# Editing a nanobody against Nodulation protein L

The target is Nodulation protein L: MPLKPLMRIHDPESLARGEREFSAEFRAMSQRVLRATELTSRLNVLPFEDEAGKAALFEQLFGQPLPKRVTIYPPFYTDHGLRLELAERVFINQGCTFLDYAGIRLGAGVMVGPKATFITMSHPVDPGERRLYLTGAPIEVEENVWIGAGATLLPGVRIGRDAVIAAGAVVADDVPAASLVAGPKAAVLRQW

The starting nanobody, numbered sequentially along its chain: QVQLVESGGGLVQAGGSLRLSCAASGFEIEFYKMAWYRQAPGKEREWVAAISVDGDSTKYADSVKGRFTISRDNAKNTVYLQMNSLKPEDTAVYYCYVSIDSTYWGQGTQVTVSA

Co-folded model of the target and the binder:
């Protein structure tokens, strides 16, 4: 299913005047991307034992304190942070990236393996439209899902309760509850 | 310049209700998560409630869940906190909060709940 337009990049009244001023929403998103990047750059160099420092930076990233028993091991990356919703007991291992502008929800007890990537925004594939607007759709991960190391979740996917996403999988479609999904496994292409 | 101005505080008896308002200026709240915090005398400031950017998700501290409701009116650039079944331990200064390019707080509004 093609992604829907979510955000015009330029102000439509400006375009009507032959100008290319950014839209209010795009400016707000851009400002937030810069802030989130500044915050994660600081978070990711803190000593691991500096619990107060980490908590303060996560609070600014998420706009609220972390929920009960949520664990996030740095490095942590997001380009927004305010649309990543974490339920209780979520575990996020090192090196994960959340591009959360269109919304990401992780249900209770979700475990995220290292270097997993969540993408909710994209660009039109048409070269003529590519710089006119952004597309996207939210990601929803139900309770007790295990997301393997290096997995990539694409915009708009829903992952059912108790599912397992194998390491390195690229998830482009919904995953039923209590299912294991995997991408292509390595094969021997040459020996010497 | 970003400003947050709280209002609606006051003195109320236990079991009563109050509605706090946070009028924002200098930015459009429709693009940001908004939150309420409170600080009781001699205690650290604590988070009370948050409302998502789209308004479709609300979260609350355990001490207020079921009694307080956060809401937003983007057209009025205002966030609300409806406080019901108030208890003396809810006595605090209540602050509106937003994280944009920096952290911004309002000046606060005093809520006092008498036994």
């Amino acid at each position: 299913m093609p992604l829907k337009p979510l955000m015009r990049i330029h102000d439509p009244e400006s375009l009507a005047r032959g100008e290319r001023e950014f839209s209010a929403e795009f400016r707000a998103m851009s400002q937030r991307v810069l802030r989130a990047t500044e915050l994660t750059s600081r978070l990711n160099v803190l000593p691991f034992e500096d619990e107060a420092g980490k908590a303060a930076l996560f609070e600014q990233l998420f706009g609220q304190p972390l929920p009960k028993r949520v664990t996030i091991y740095p490095p942590f990356y997001t380009d927004h942070g305010l649309r990543l919703e974490l339920a209780e007991r979520v575990f996020i291992n090192q090196g994960c990236t959340f591009l959360d502008y269109a919304g990401i929800r992780l249900g209770a007890g979700v475990m995220v393996g290292p270097k997993a990537t969540f993408i909710t925004m994209s660009h039109p594939v048409d070269p003529g439209e590519r710089r006119l607007y952004l597309t996207g759709a939210p990601i929803e991960v139900e309770e007790n899902v295990w997301i393997g190391a290096g997995a990539t979740l694409l915009p708009g996917v829903r992952i059912g309760r108790d599912a397992v996403i194998a390491a390195g999988a690229v998830v482009a479609d919904d995953v039923p509850a209590a299912s294991l999904v995997a991408g292509p496994k390595a094969a021997v292409l040459r020996q010497w | 310049q970003v400003q947050l101005v709280e209002s609606g505080g006051g003195l109320v008896q236990a079991g009563g209700s109050l509605r706090l308002s946070c009028a924002a200026s200098g930015f459009e709240i429709e693009f940001y998560k908004m939150a309420w915090y409170r600080q009781a005398p001699g205690k650290e400031r604590e988070w009370v409630a948050a409302i998502s950017v789209d308004g479709d998700s609300t979260k609350y501290a355990d001490s207020v869940k079921g009694r307080f409701t956060i809401s937003r009116d983007n057209a009025k650039n205002t966030v609300y906190l409806q406080m019901n079944s108030l208890k003396p331990e809810d006595t605090a200064v209540y602050y509106c909060y937003v994280s944009i390019d920096s952290t911004y707080w309002g000046q606060g509004t005093q809520v006092t709940v008498s036994a």

All structures and binding outcomes here are predictions from modelled complexes, and none has been measured.

1. The binder edits F31→N and Y97→K are computed to be strongly unfavorable. In the starting design, our first reference, F31 in CDR1 rests against the target's A24, E25 and A28, and Y97 in CDR3 lies on the target's G63. Glycine has no side chain, so it leaves room for a ring to settle against the backbone. The mutant trades both rings for polar groups, and the model finds no reliable placement for it. Either loss could be responsible.

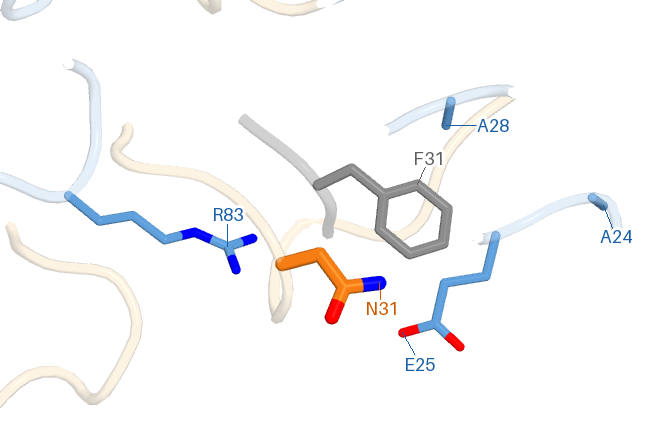
Binder edit F31→N near target A24, E25, A28 and R83, with the old side chain gray, the new one orange and target residues blue. These views use one predicted model apiece and draw its polar contacts as dashes; the text follows the consensus of the predictions, so the two can differ.

2. With F31→L and Y97→S in the binder, the modelled interface deteriorates sharply. Leucine keeps position 31 hydrophobic, while serine is much too short to cover the target's G63 as tyrosine does. Again no convincing complex forms. Both mutants so far remove Y97, which makes that ring a plausible common cause, though neither changes it alone.

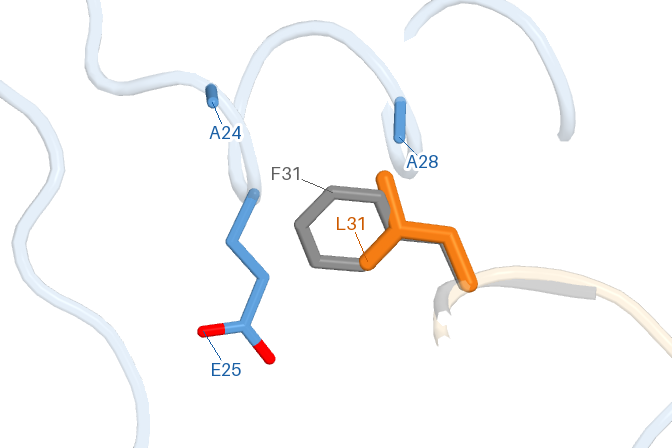
F31→L laid onto the reference pose, beside target A24, E25 and A28.

3. Pairing D54→F with S102→K makes the nanobody far less likely to bind, by the model. The binder's D54, in CDR2, forms a salt bridge with the target's R83, and its S102, in CDR3, only grazes the target's R35. Phenylalanine removes that bridge and adds a bulky hydrophobic group at a polar spot. With no dependable pose to inspect, the contacts cannot tell us which edit matters.

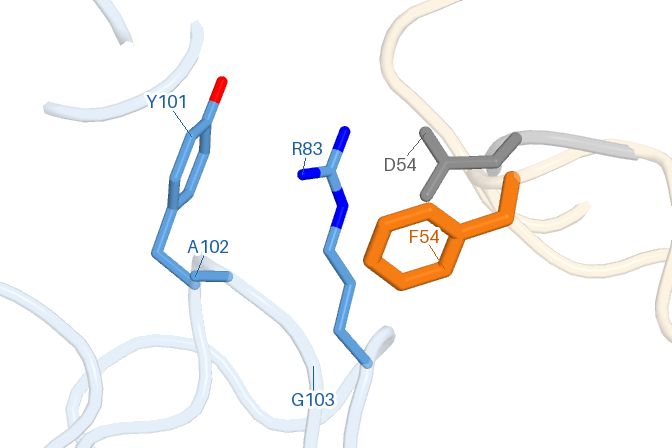
D54→F laid onto the reference pose, near target R83, Y101, A102 and G103.

4. The binder edits A35→T, D54→Q and S99→H are predicted to destabilize the complex severely. In the reference, A35 makes only glancing contact with the target's G63, and D54 pairs with the target's R83. S99, in CDR3, hydrogen bonds to the target's R32 and to the backbone of its Q60. The mutant has no settled binding position. A histidine ring may not fit where the small serine makes those bonds, but the other edits could contribute.

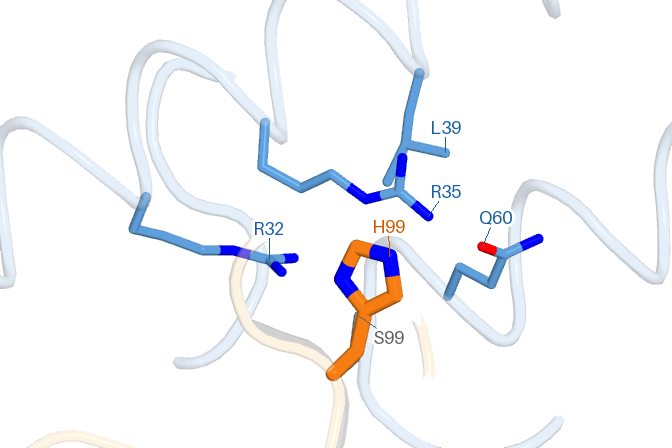
S99→H laid onto the reference pose, among target R32, R35, L39 and Q60.

5. For the binder carrying F31→W, K33→R and S99→N, the modelled interface deteriorates badly. K33, in CDR1, is well connected in the reference: it hydrogen bonds to the target's Q64 and F62 backbone, packs against F62, G63 and L82, and forms a salt bridge with E85. Arginine keeps its charge, while the other edits enlarge a ring and lengthen the closely bonded serine. The model cannot place this mutant with confidence, so the individual effects stay hidden.

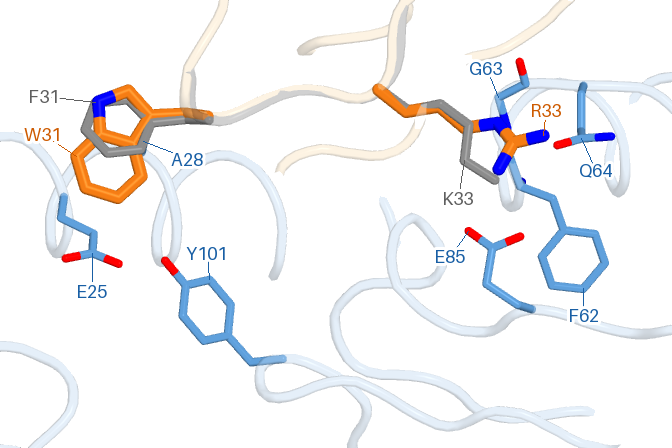
K33→R and F31→W laid onto the reference pose, with target E25, A28, F62, G63, Q64 and E85.

6. Together, the binder edits K33→R and V53→W are computed to be favorable, and this mutant becomes the reference. R33 keeps the salt bridge with the target's E85 and now hydrogen bonds to the target backbone at L82 and L84 as well as F62. Arginine's broad guanidinium group can reach several carbonyls at once, which probably suits this site. W53, in CDR2, lies against the target's R83 as valine did, with a larger surface to offer. The backbone of the binder's F31 also gains a bond to R83. The gain comes despite losing the bond from binder Y32 to target Q31 and the bridge from binder D54 to R83, and it cannot be divided between the edits.

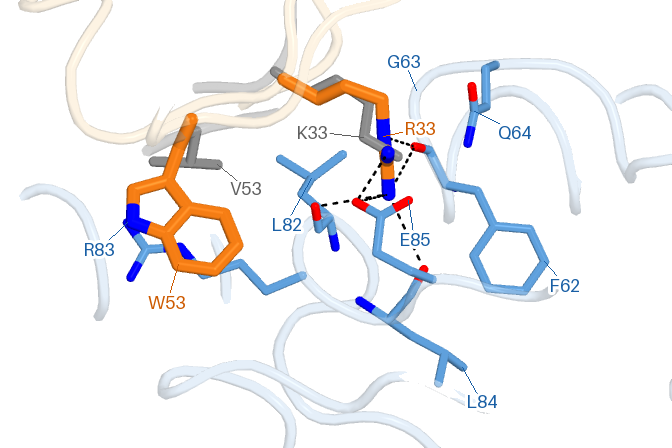
K33→R and V53→W with target F62, G63, Q64, L82, R83, L84 and E85.

7. By the model, R33→I and K59→R leave the binder much less likely to bind. Isoleucine still touches the target's L82, but cannot make arginine's hydrogen bonds or its salt bridge with E85. In CDR2, the new R59 gives up lysine's bond to the target's L86 backbone, instead bonding to Q64 and the P65 backbone and packing against P67. Those new contacts apparently do not make up for the polar network lost at binder position 33.

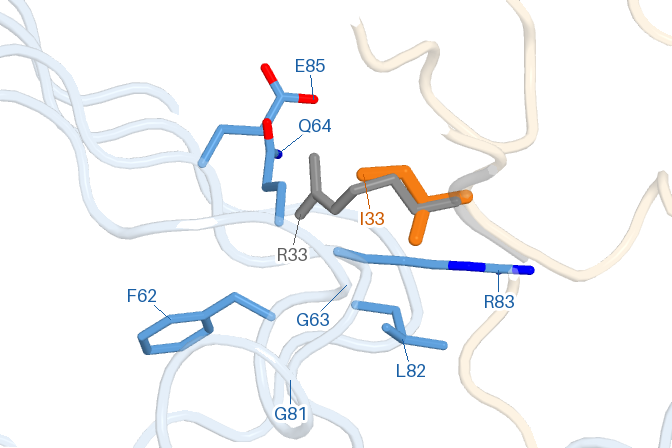
R33→I near target F62, G63, Q64, L82, R83 and E85.

8. Introducing E30→Y and W53→Q into the binder is predicted to destabilize the complex greatly, leaving no trustworthy pose. Both positions face the target's R83: E30 from CDR1 with the lightest of contacts, and W53 by packing against it. Glutamine lacks tryptophan's broad hydrophobic face, and tyrosine removes a negative charge near the arginine. Either could weaken this side of the interface.

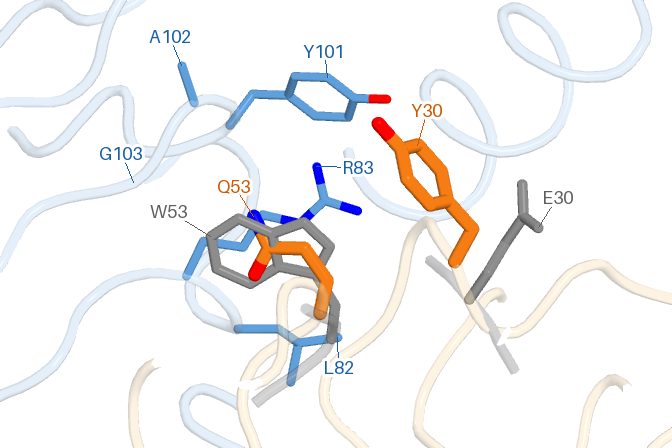
W53→Q and E30→Y near target L82, R83, Y101, A102 and G103.

9. A50→V, W53→T and S57→K, all in the binder's CDR2, are computed to be highly unfavorable. In the reference, A50 sits against the target's Q64, W53 against R83, and S57 hydrogen bonds to E85. Lysine might seem a natural partner for that glutamate, but it is far longer than serine, and the binder's R33 already supplies a positive charge there. The mutant has no well-defined pose, so crowding and lost packing both remain possible causes.

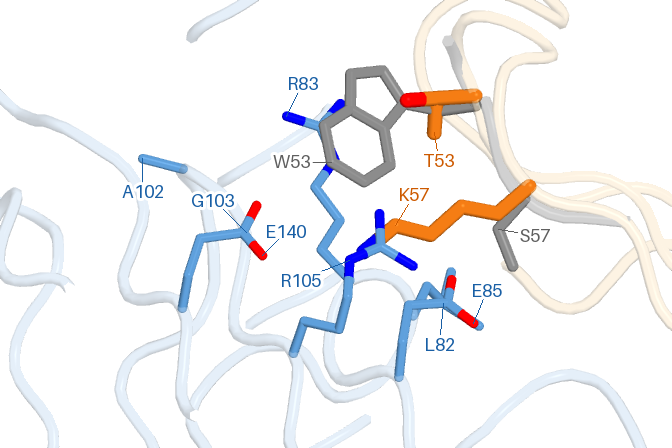
W53→T and S57→K laid onto the reference pose, with target L82, R83, E85, R105 and E140.

10. The binder edits Y32→M and A50→T make the modelled interface deteriorate. Methionine, like the CDR1 tyrosine it replaces, only brushes the target's A28 and L82. Threonine keeps alanine's packing on the target's Q64 and adds a hydrogen bond to it. These contacts do not explain the decline, and they show that an extra hydrogen bond is no guarantee of a better prediction.

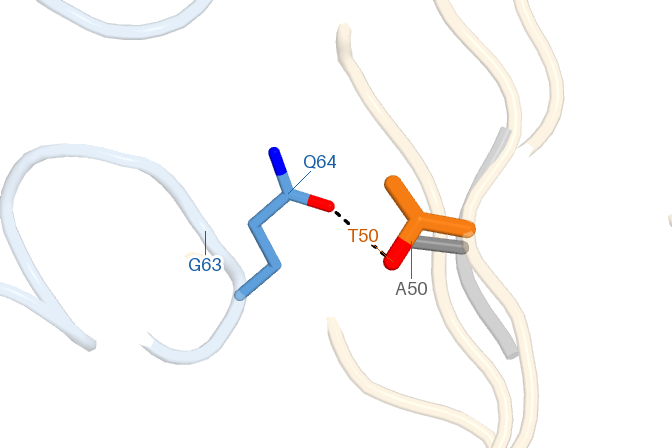
A50→T beside target G63 and Q64.

11. Swapping aromatic residues in the binder with W53→Y and Y97→W is computed to be very unfavorable. The original rings lie on the target's R83 and G63, respectively. Although both positions stay aromatic, the model no longer settles on a complex. Ring size and shape may matter here: tyrosine offers R83 less surface, and tryptophan may be too large for the space over G63.

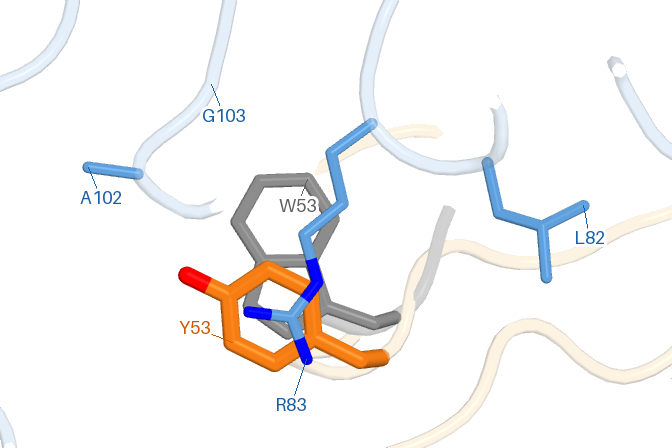
W53→Y near target L82, R83, A102 and G103.

12. A nanobody with S57→N, S99→N and I100→T is far less likely to bind, by the model. In the reference, S57 bonds to the target's E85, S99 to its R32 and Q60 backbone, and I100 uses its own backbone to bond to R32. All the replacements can form hydrogen bonds, yet no reliable pose emerges. Asparagine reaches farther than serine, so these bonds may depend on length and geometry as much as polarity.

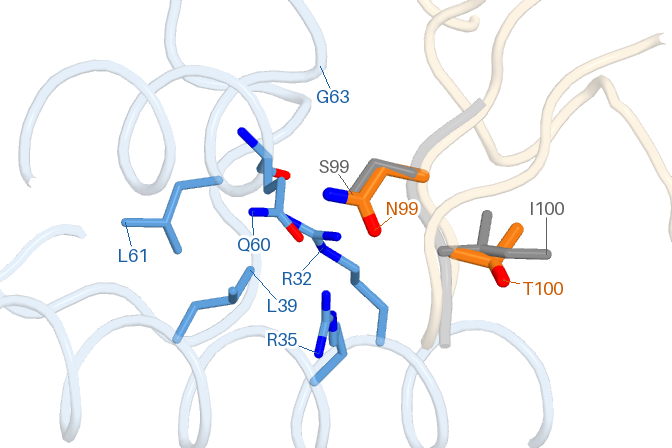
S99→N and I100→T laid onto the reference pose, with target R32, R35, L39 and Q60.

13. With T58→P, S102→K and T103→E in the binder, the modelled interface improves greatly, and this mutant is the new reference. In CDR3, T103 had hydrogen bonded to the target's Q60. E103 packs against that residue and forms a salt bridge with the target's R35. P58 has no lasting target contact, and K102, like the serine before it, hardly meets R35. The new charge pair is the most visible explanation, though it is not tested alone. Contacts also shift elsewhere: binder F31 leaves target A24 and A28 and packs on R83, binder W53 reaches target G103, and binder D54 pairs with target R105.

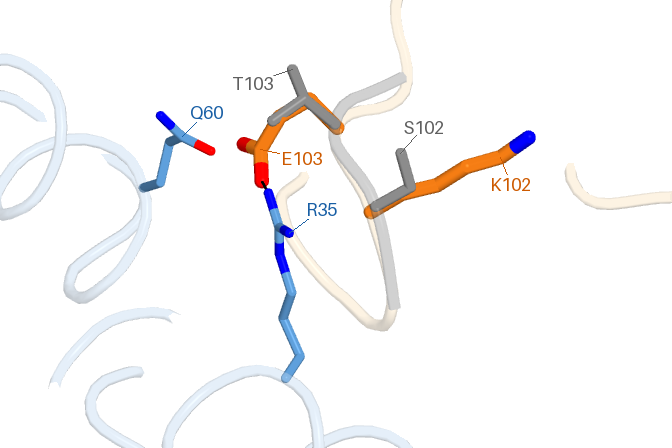
T103→E and S102→K with target R35 and Q60.

14. The binder edits K59→T and S99→F are predicted to destabilize the complex heavily. In the current reference, K59 packs on the target's P67 and forms a salt bridge with E85, which a short, neutral threonine cannot do. Phenylalanine replaces the small hydroxyl-bearing serine near the target's R32 and Q60 with a large nonpolar ring. As with every earlier replacement of S99, the model finds no convincing placement.

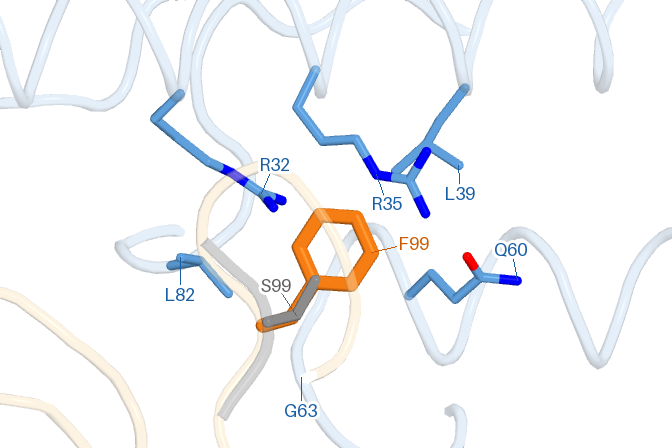
S99→F laid onto the reference pose, among target R32, R35, L39 and Q60.

15. Combining F31→L with D54→K makes the nanobody more likely to bind, by the model, and both edits pass into the reference. L31 loses the ring's packing on the target's E25 and R83 but keeps its backbone bond to R83. K54 gives up the salt bridge with the target's R105 and finds no steady partner. Meanwhile, the binder's R33 regains packing on target G63 and a bond to the L82 backbone, and its S57 bonds to target E85 instead of R105. The edited residues only lose contacts, so the benefit may come from a better fit around R33. F31→L was also in mutant 2, which suggests that Y97→S or the different background accounts for that result.

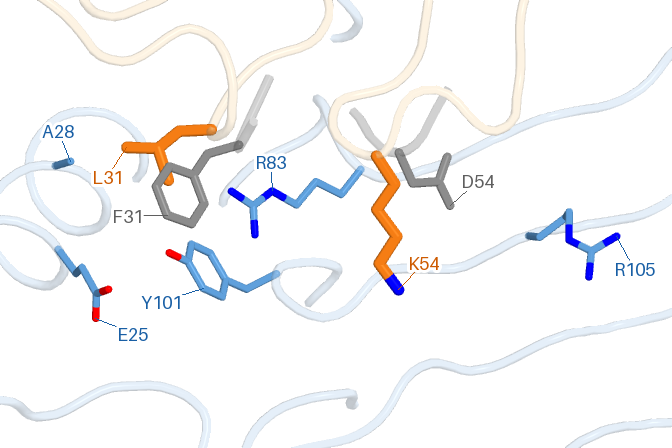
F31→L and D54→K near target E25, A28, R83, Y101 and R105.

16. Y32→F, R33→L and Y97→T in the binder are computed to be markedly unfavorable. F32 packs on the target's A28 where tyrosine packed on L82. L33 touches the target's G63 and L82 but makes none of arginine's polar contacts, and T97 falls away from G63. The binder's D56 now sits near the like-charged target E85, while its K59 and S99 lose hydrogen bonds. Removing both R33 and the Y97 ring probably loosens the center of the interface.

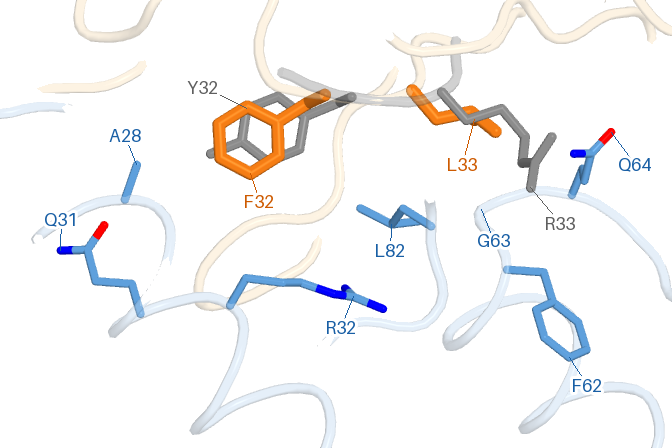
R33→L and Y32→F with target A28, Q31, R32, F62, G63, Q64 and L82.

17. After the binder edits R33→M and K59→G, the modelled interface deteriorates steeply. Methionine is long enough to keep packing on the target's G63 and Q64, but it loses the backbone hydrogen bonds and the salt bridge with E85. G59 no longer bonds to the target's L86, and the binder's S99 loses its backbone bond to target R32. Binder D56 again lies close to E85, suggesting that the lost positive charges had helped offset repulsion between these acids.

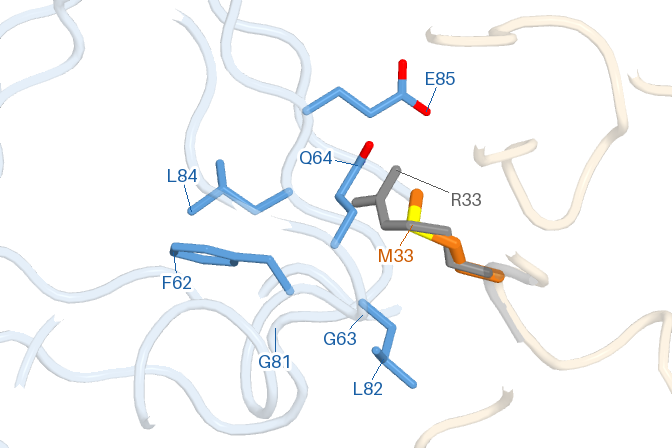
R33→M near target F62, G63, Q64, L82, L84 and E85.

The best design overall is mutant 15, which carries F31→L, K33→R, V53→W, D54→K, T58→P, S102→K and T103→E. It is computed to be far more favorable than the start, and its interface is predicted with confidence.

Its sequence is: QVQLVESGGGLVQAGGSLRLSCAASGFEIELYRMAWYRQAPGKEREWVAAISWKGDSPKYADSVKGRFTISRDNAKNTVYLQMNSLKPEDTAVYYCYVSIDKEYWGQGTQVTVSA

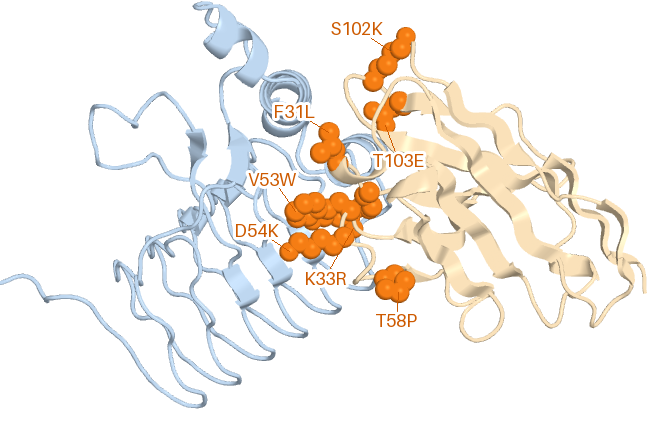
The final complex, with the target pale blue, the binder pale orange and side chains that differ from the start as orange spheres.

So what does this target want from a binder? Above all, the predictions favor a long, positively charged hydrogen bond donor at binder position 33. Arginine there pairs with the target's E85 and reaches the backbone of F62, L82 and L84, and every mutant with a hydrophobic replacement fares much worse. Nearby, the model favors a small serine at binder position 57 to bond with E85, and lysine at 59 to reach the target's L86 backbone.

In CDR3, the predictions favor tyrosine at 97 over the target's G63, serine at 99 against the target's R32 and Q60, and glutamate at 103 to pair with the target's R35. In CDR2, they favor tryptophan at 53 against the target's R83 and alanine at 50 against Q64. Framework residues, never edited, complete the modelled interface: binder Y37 meets target E59, W47 meets P65, and D62 meets K68.

The binder's ring at 31 and acid at 54 appear dispensable in the final setting. The changes to avoid, by the model, are removing the charge at 33, enlarging S57 or S99, and replacing Y97 or W53, even with another aromatic residue. Because every mutant combines edits, these preferences are inferred from patterns, and no single edit's effect is established.